The target is archease, a bacterial protein.

Target sequence: MQRYRFLKHTADAKFQAFGRTLEEAFSNTAIAMVSLMWDWEKIEKREIIQVEAEGKDLKQLLVIFLEEAIYLLDTKNFLLSSAERVKIERRGRHYLLRALFKGDRYSDKYKIFGNVKAITYNEMKIKSNDFFMIQVVVDM

Starting binder sequence: QEEFARLLAEAQKEFADRFLGNLTDEDLDEFMDIGWEMSDIARERGYKLIFILVFSDKDDPIKELKFEVRKRKR

Co-folded model of the target and the binder:
């Protein structure tokens, strides 16, 4: 008789981000996401990186935008502190986003306490009423 | 490409002209505009440009200007 067994379990995080504009909400979504991994307020702004994303709709645009932060972490050890000057334009049948990521390369002075593995479309919301609200679920 | 080389030369010249001084917001905007123009050229050719400014440990001399390209999936 088996005395015990382990089951697979996915750790997820769900958060909401807000803005007076869509661009502000996108910026705050990126900050909310990285806050699961490090204290963004303590990251020095020693590098500025231009980022752009294209998406067929706003949800795809958001996923690609957030994936840029993960890509820079994975490939360049870049720790995002702020996403600034976010601009979203409709270009024909798609959206173009451009922004400045400010932050620093990882070093031992920065504490890392989480790992976002993937951004999902699960339960994603982009709503506009009196303000913009974005809800995202990430796999950790 | 000749256009990419011209824009790179412009960015390097602007970097050299600003090497001895502090970067103003207007100077930053000029660098970012060059980066966006290079990004437009890269996108038309099926690449994504990553344009990076690195600052020194002190107030604001640009230590390094970097860029790289990666192939878009489309």
């Amino acid at each position: 008789m088996q005395r015990y067994r382990f089951l697979k379990h996915t750790a997820d995080a769900k958060f909401q981000a807000f803005g007076r504009t869509l661009e502000e909400a996108f910026s705050n979504t990126a900050i909310a996401m990285v806050s699961l991994m490090w204290d963004w307020e303590k990251i020095e702004k020693r590098e500025i990186i231009q980022v752009e994303a294209e998406g067929k709709d706003l949800k795809q645009l958001l996923v690609i935008f957030l994936e840029e932060a993960i890509y820079l972490l994975d490939t360049k050890n870049f720790l995002l502190s702020s996403a600034e000057r976010v601009k979203i334009e409709r270009r024909g049948r798609h959206y173009l986003l451009r922004a400045l990521f400010k932050g620093d390369r990882y070093s031992d002075k920065y504490k890392i306490f989480g790992n976002v593995k993937a951004i999902t479309y699960n339960e994603m919301k982009i709503k506009s009423n009196d303000f913009f609200m974005i809800q995202v679920v990430v796999d950790m | 490409q000749e256009e990419f080389a011209r824009l790179l030369a412009e960015a390097q010249k602007e970097f050299a002209d600003r090497f001895l001084g502090n970067l103003t917001d207007e100077d930053l905007d000029e660098f970012m505009d060059i980066g966006w123009e290079m990004s437009d050229i890269a996108r038309e050719r099926g690449y994504k440009l990553i344009f990076i400014l690195v600052f020194s440990d002190k107030d604001d001399p640009i230590k390094e200007l970097k860029f790289e390209v990666r192939k878009r999936k489309r």

All structures and effects on binding are computational predictions, not measurements.

The first design makes G35K+R43D+R70N in the starting binder, which serves as the template. In binder helix 2, G35 only grazes target Q50, while R43 forms salt bridges with target E52 and E54 and lies near target R91 and R98. R70, on binder strand 2, pairs with target E68 and contacts target Y71. The design is predicted to bind far worse and is dropped. It cannot be placed reliably on the target. Removing both arginines from acidic partners, and putting a negative charge beside one set, is a plausible cause, though the mutations cannot be separated.

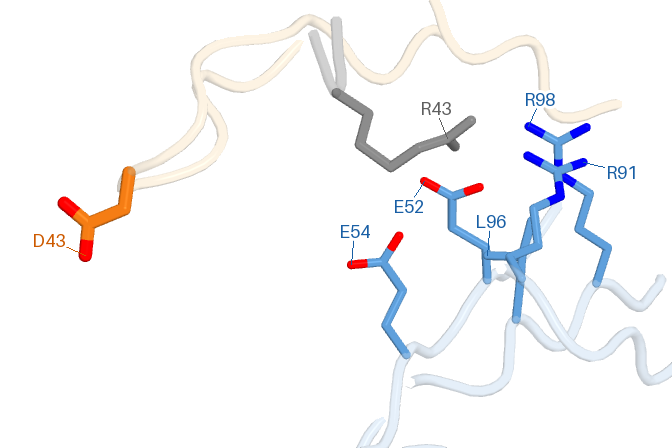
R43D near target E52, E54, R91 and R98, with the variant laid onto the earlier design's pose, the old side chain gray, the new one orange and target residues blue. These views use one predicted model apiece and draw its polar contacts as dashes; the text follows the consensus of the predictions, so the two can differ.

L53R falls on binder strand 1, where L53 shares backbone hydrogen bonding with target I48. The predicted effect is negative, so the leucine stays. The modelled complex becomes uncertain. Arginine has the same backbone groups to offer, so the likely trouble is a charged side chain beside the target's nonpolar isoleucine.

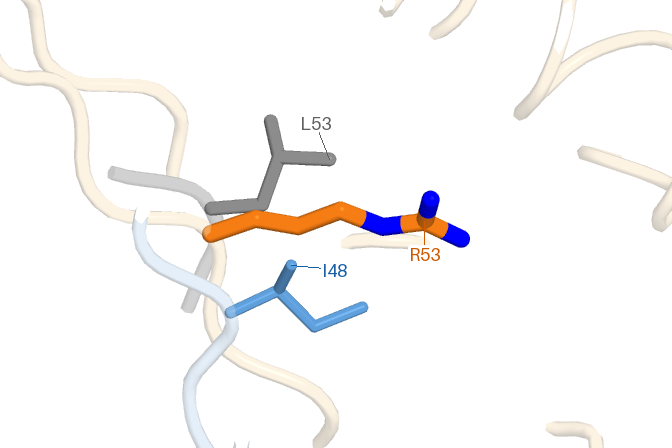
L53R beside target I48.

S39R+R43K changes neighboring turns of helix 2. S39 hydrogen-bonds to target E52, and R43 pairs with target E52 and E54. The mutations are predicted to weaken binding and are not kept. R39 takes over the salt bridge to target E52, leaving K43 with target E54. Binder D40 now lies close to the like-charged target E52, and binder K48 loses its bond to that residue's backbone. The longer side chain at 39 may disturb the local fit despite its suitable charge.

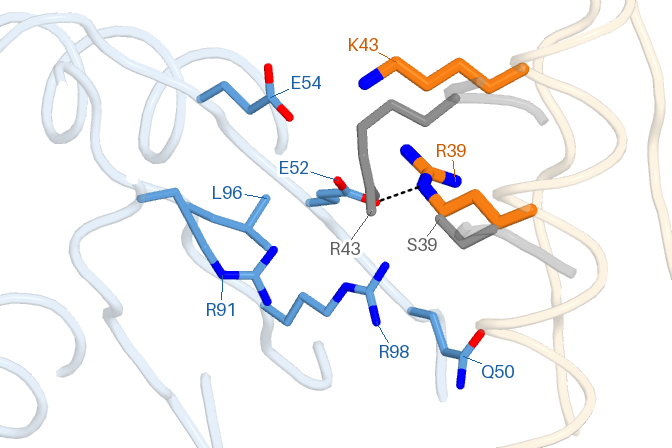
S39R+R43K with target Q50, E52, E54 and R98.

In I50G+R72L+R74K, the strand 1 residue I50 starts out against target K76. In the binder's tail, R72 has a salt bridge to target E52 and R74 has no lasting partner. This design is predicted to bind worse, and the template stands. G50 only brushes target Q50, while L72 and K74 make no regular contact. The lost packing and salt bridge could both matter, and glycine tends to loosen a strand.

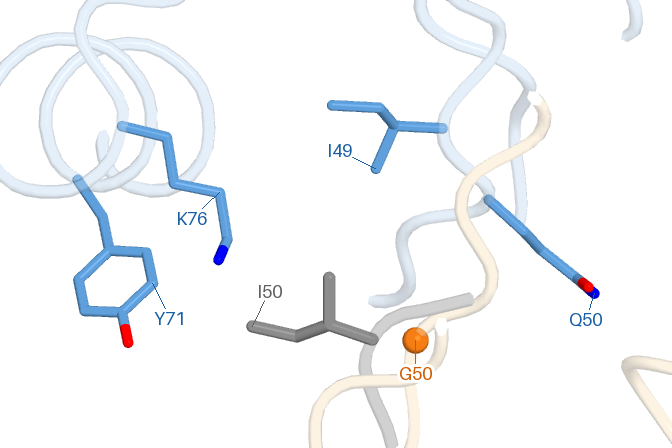
I50G with target I49, Q50, Y71 and K76.

D40Y+V54Y introduces tyrosines in helix 2 and strand 1. D40 forms a salt bridge with target R98, and V54 rests against target E47. The pair is predicted to impair binding severely and is discarded. No dependable bound structure emerges. A large ring may be hard to fit at either site, but the result does not say which.

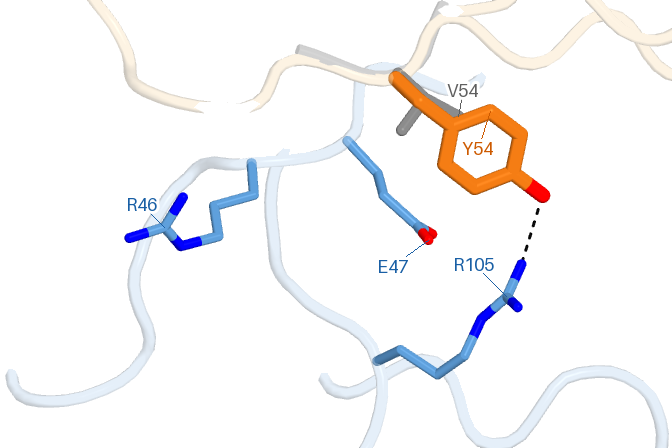
V54Y with target R46, E47 and R105.

Next comes L28Y+W36Q+K48G. In helix 2, L28 just reaches target I48 and R85, and W36 lies across target Q50, V51 and R98. K48, on strand 1, bonds to the backbone of target E52 and pairs with target E68. The combination is predicted to diminish binding and is left behind. Y28 settles against target I48, R85 and L100, but Q36 holds only target R98, G48 loses touch, and binder D40 loses its salt bridge. The added packing apparently cannot offset these losses, of which the broad tryptophan contact is a likely part.

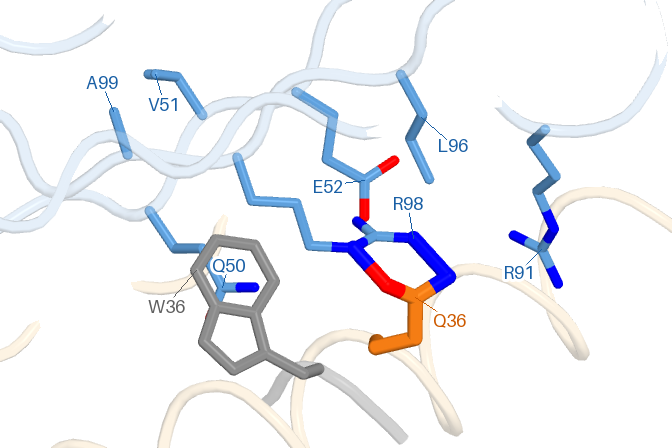
W36Q with target Q50, V51, R98 and A99.

S39N+R43W replaces the serine that bonds to target E52 and the arginine that pairs with target E52 and E54. The predicted effect is negative, and neither mutation is retained. The binder's position on the target is left unresolved. Tryptophan is bulky and uncharged, probably a poor match for these glutamates, although the asparagine may also contribute.

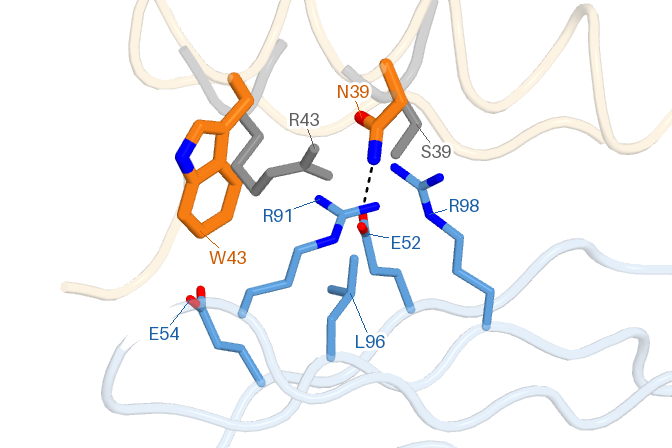
S39N+R43W with target E52, E54, R91, L96 and R98.

L28F+F51M alters L28, with its faint contact to target I48 and R85, and F51, which lies against target Q50 and pairs with its backbone. The design is predicted to bind better and becomes the template. F28 makes firm contact with target I48 and L100, and M51 preserves both kinds of contact with target Q50. Binder D57 eases away from target R46. Fuller coverage of a nonpolar patch may help, as may the flexibility of methionine, but neither mutation is tested alone.

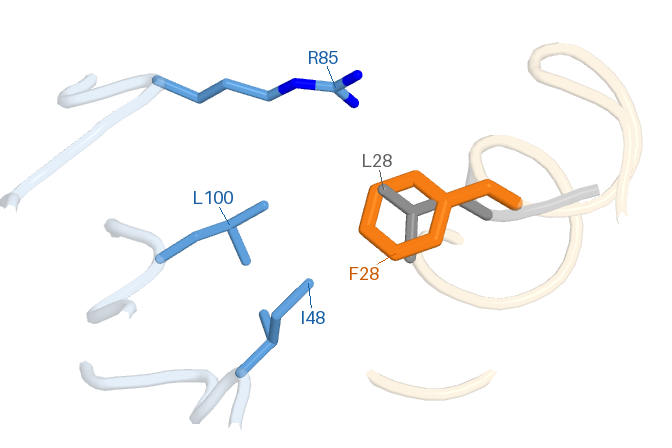
L28F with target I48, R85 and L100.

L53M swaps the leucine whose backbone pairs with target I48. Predicted binding is essentially unchanged, so the template keeps leucine. M53 maintains the pairing. Set beside the arginine result, this suggests that the position accepts another nonpolar side chain more readily than a positive charge.

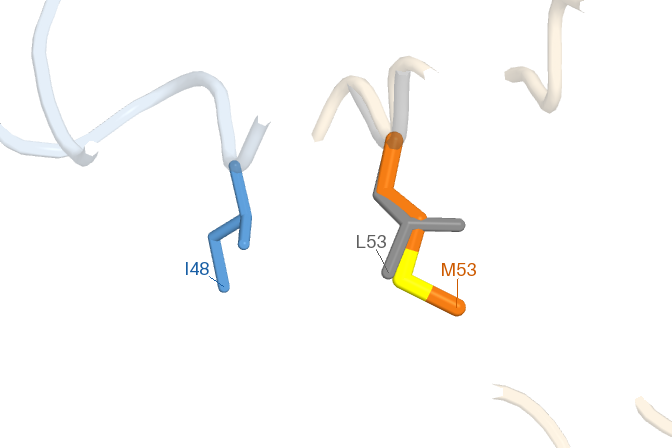
L53M beside target I48.

F28L+K48V+E68V restores the leucine at 28 and removes opposite charges from the binder's strands. F28 covers target I48 and L100, K48 contacts target E52 and E68, and the binder's own E68, on strand 2, pairs with target K76. The predicted effect is neutral, and the template stays. L28 and V48 have no regular partners, and V68 only skims target Y71 and K76, while binder I50 gains contact with target Y71 and L72. That packing may compensate, or the lost contacts may be worth little. Either way, F28 is not indispensable in this combination.

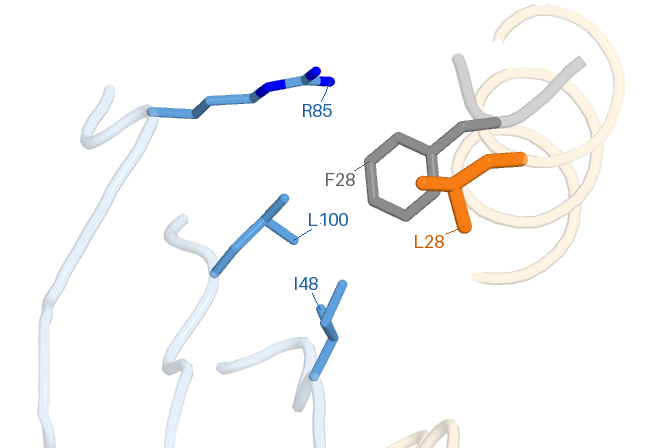
F28L with target I48, R85 and L100.

D40N takes the charge off the aspartate paired with target R98. The design is predicted to bind about as well as the template and is not adopted. N40 hydrogen-bonds to the same arginine, so a neutral polar group of similar size seems sufficient.

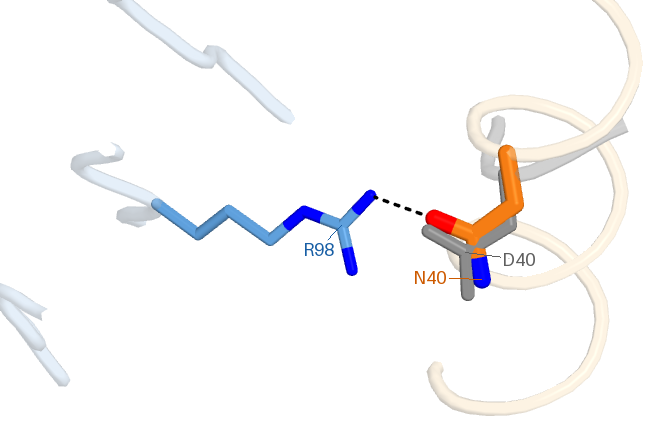
D40N beside target R98.

W36T+R70K changes W36, which in this template spans target Q50, V51, R98 and A99, and R70, which pairs with target E68 and leans on target Y71. The mutations are predicted to weaken binding greatly and are dropped. T36 reaches only target R98, and K70 hydrogen-bonds to target Y71 without the salt bridge. Binder S39 also loses target E52, and binder F28 loses target L100. Threonine probably leaves helix 2 poorly seated, though the lysine may share the blame.

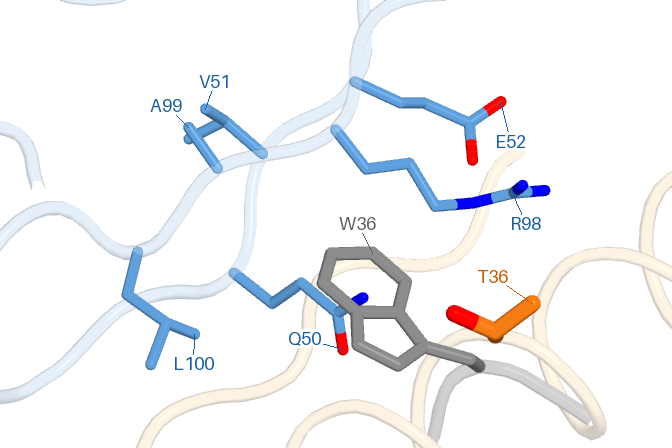
W36T with target Q50, V51, R98 and A99.

K48H+I52H+D57Q runs along strand 1 into the following loop. K48 contacts target E52 and E68, I52 sits against target I49 and K76, and D57 is only just in reach of target R46. Little change in binding is predicted, and the template is retained. H48 rests on target E52, H52 contacts target I49 and hydrogen-bonds to target E47, and Q57 has no steady partner. These positions appear tolerant, although gains and losses could be cancelling.

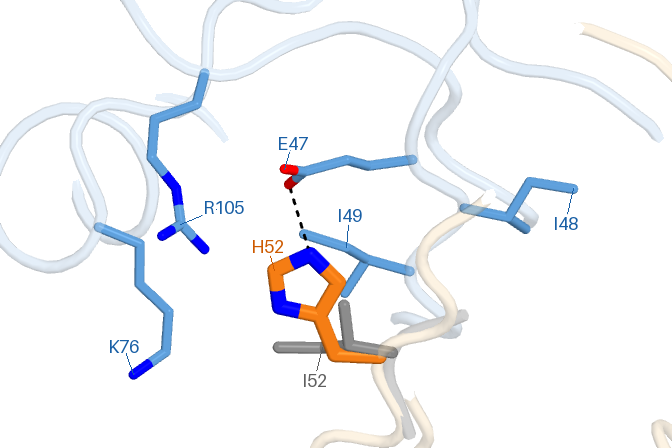
I52H with target E47, I49 and K76.

M51T shortens the residue that lies against target Q50 and pairs with its backbone. Binding is predicted to stay about the same, and methionine remains. T51 keeps both interactions, while binder W36 slips off target A99. Threonine suits a strand, and the backbone bonding here seems to survive quite different side chains.

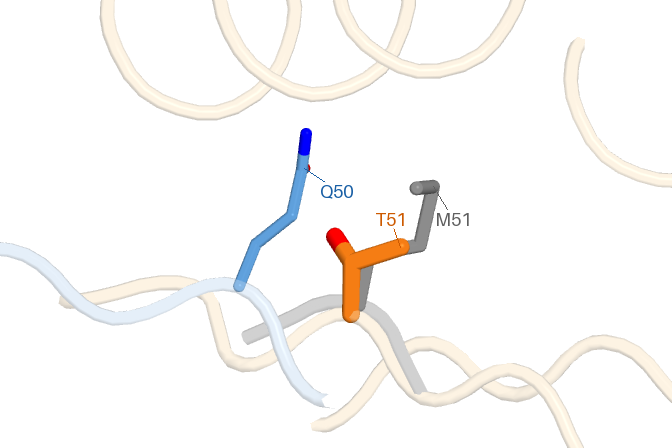
M51T beside target Q50.

W36E changes only the tryptophan covering target Q50, V51, R98 and A99. This design is predicted to bind much worse and is set aside. E36 gains a salt bridge to target K87 but retains only target R98 among the old partners, and binder M32 loses its hold on target Q50. This isolates position 36 as important. Glutamine, threonine and glutamate all give up the contacts with target Q50 and V51, suggesting that the large ring supplies something a polar bond cannot replace.

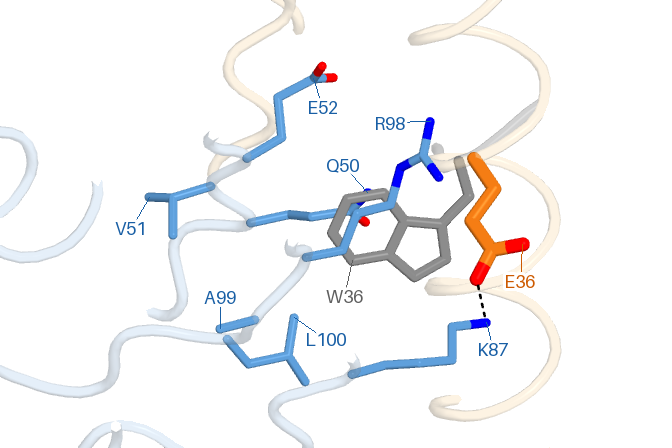
W36E with target Q50, V51, K87 and R98.

K48V+I50N+V54I lies entirely on strand 1. K48 contacts target E52 and E68, I50 now only grazes target I49, Q50 and Y71, and V54 rests against target E47. The set is predicted to improve binding and becomes the template. N50 lies against target I49 and hydrogen-bonds to target E68 and the backbone of target Q50. V48 makes no lasting contact, I54 stays on target E47, and binder E68 sits closer to target K76. The asparagine's bonds, which neither isoleucine nor glycine can make with a side chain, are a plausible source of the gain, but the credit belongs to the set.

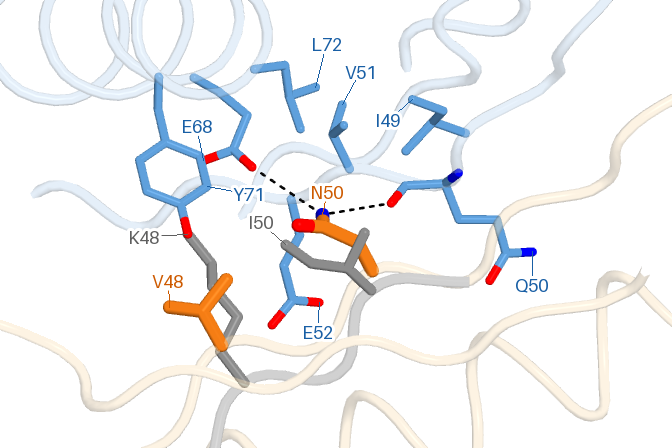
K48V+I50N with target I49, Q50, E52 and E68.

A11L is in binder helix 1, where A11 has no regular contact with the target. The mutation is predicted to boost binding and is carried forward. L11 also stays clear of the target, though binder W36 gains a hydrogen bond involving the backbone at target Q50. The contacts do not really explain the result; better packing within the binder is one possibility.

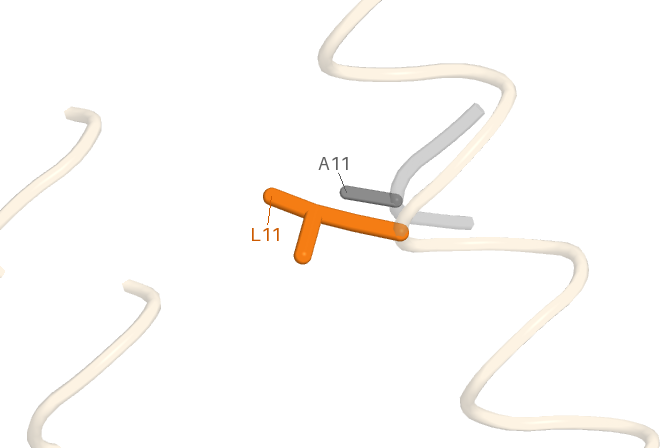
A11L, with no target residue close enough to be drawn.

The best design overall carries A11L+L28F+K48V+I50N+F51M+V54I. It is predicted to bind far better than the starting binder, and its interface is modelled with confidence.

Final binder sequence: QEEFARLLAELQKEFADRFLGNLTDEDFDEFMDIGWEMSDIARERGYVLNMILIFSDKDDPIKELKFEVRKRKR

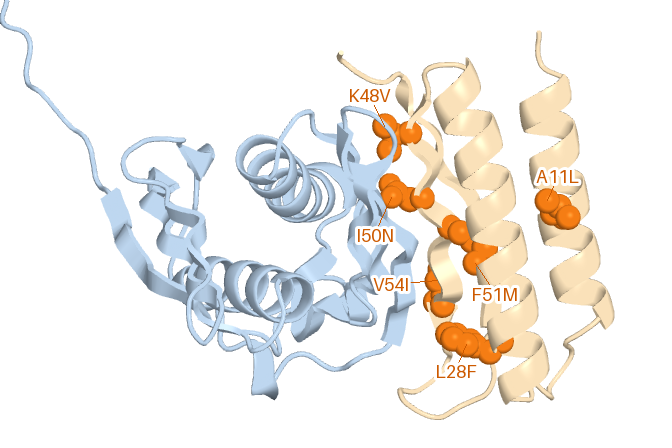
The final complex, with the target pale blue, the binder pale orange and side chains that differ from the start shown as orange spheres.

The predictions favor a binder that pairs a strand with the target's sheet and lays a helix alongside. Binder positions 51, 53 and 55 bond through their backbones to target Q50, I48 and R46. Position 51 accepts methionine or threonine, while 53 favors leucine or methionine over arginine. Asparagine at binder 50 can bond to target Q50 and E68, and arrives in a favorable set with valine at 48 and isoleucine at 54.

On the helix, the clearest preference is for tryptophan at binder 36, over target Q50, V51 and R98. Binder M32 and F28 add nonpolar contact with target L100 and I48, though the phenylalanine's own contribution is uncertain. Binder 40 can meet target R98 with aspartate or asparagine. Binder S39 and R43 face target E52, and binder R70 faces target E68 and Y71. These are worth keeping, since every design that changes them is predicted to bind worse, albeit always with more than one mutation. Leucine is favored at binder 11, away from the interface.

The clearest things to avoid are a smaller polar residue at binder 36 and arginine at 53. Glycine in strand 1 and tyrosine at binder 40 or 54 are also suspect, but only on the evidence of combined mutations.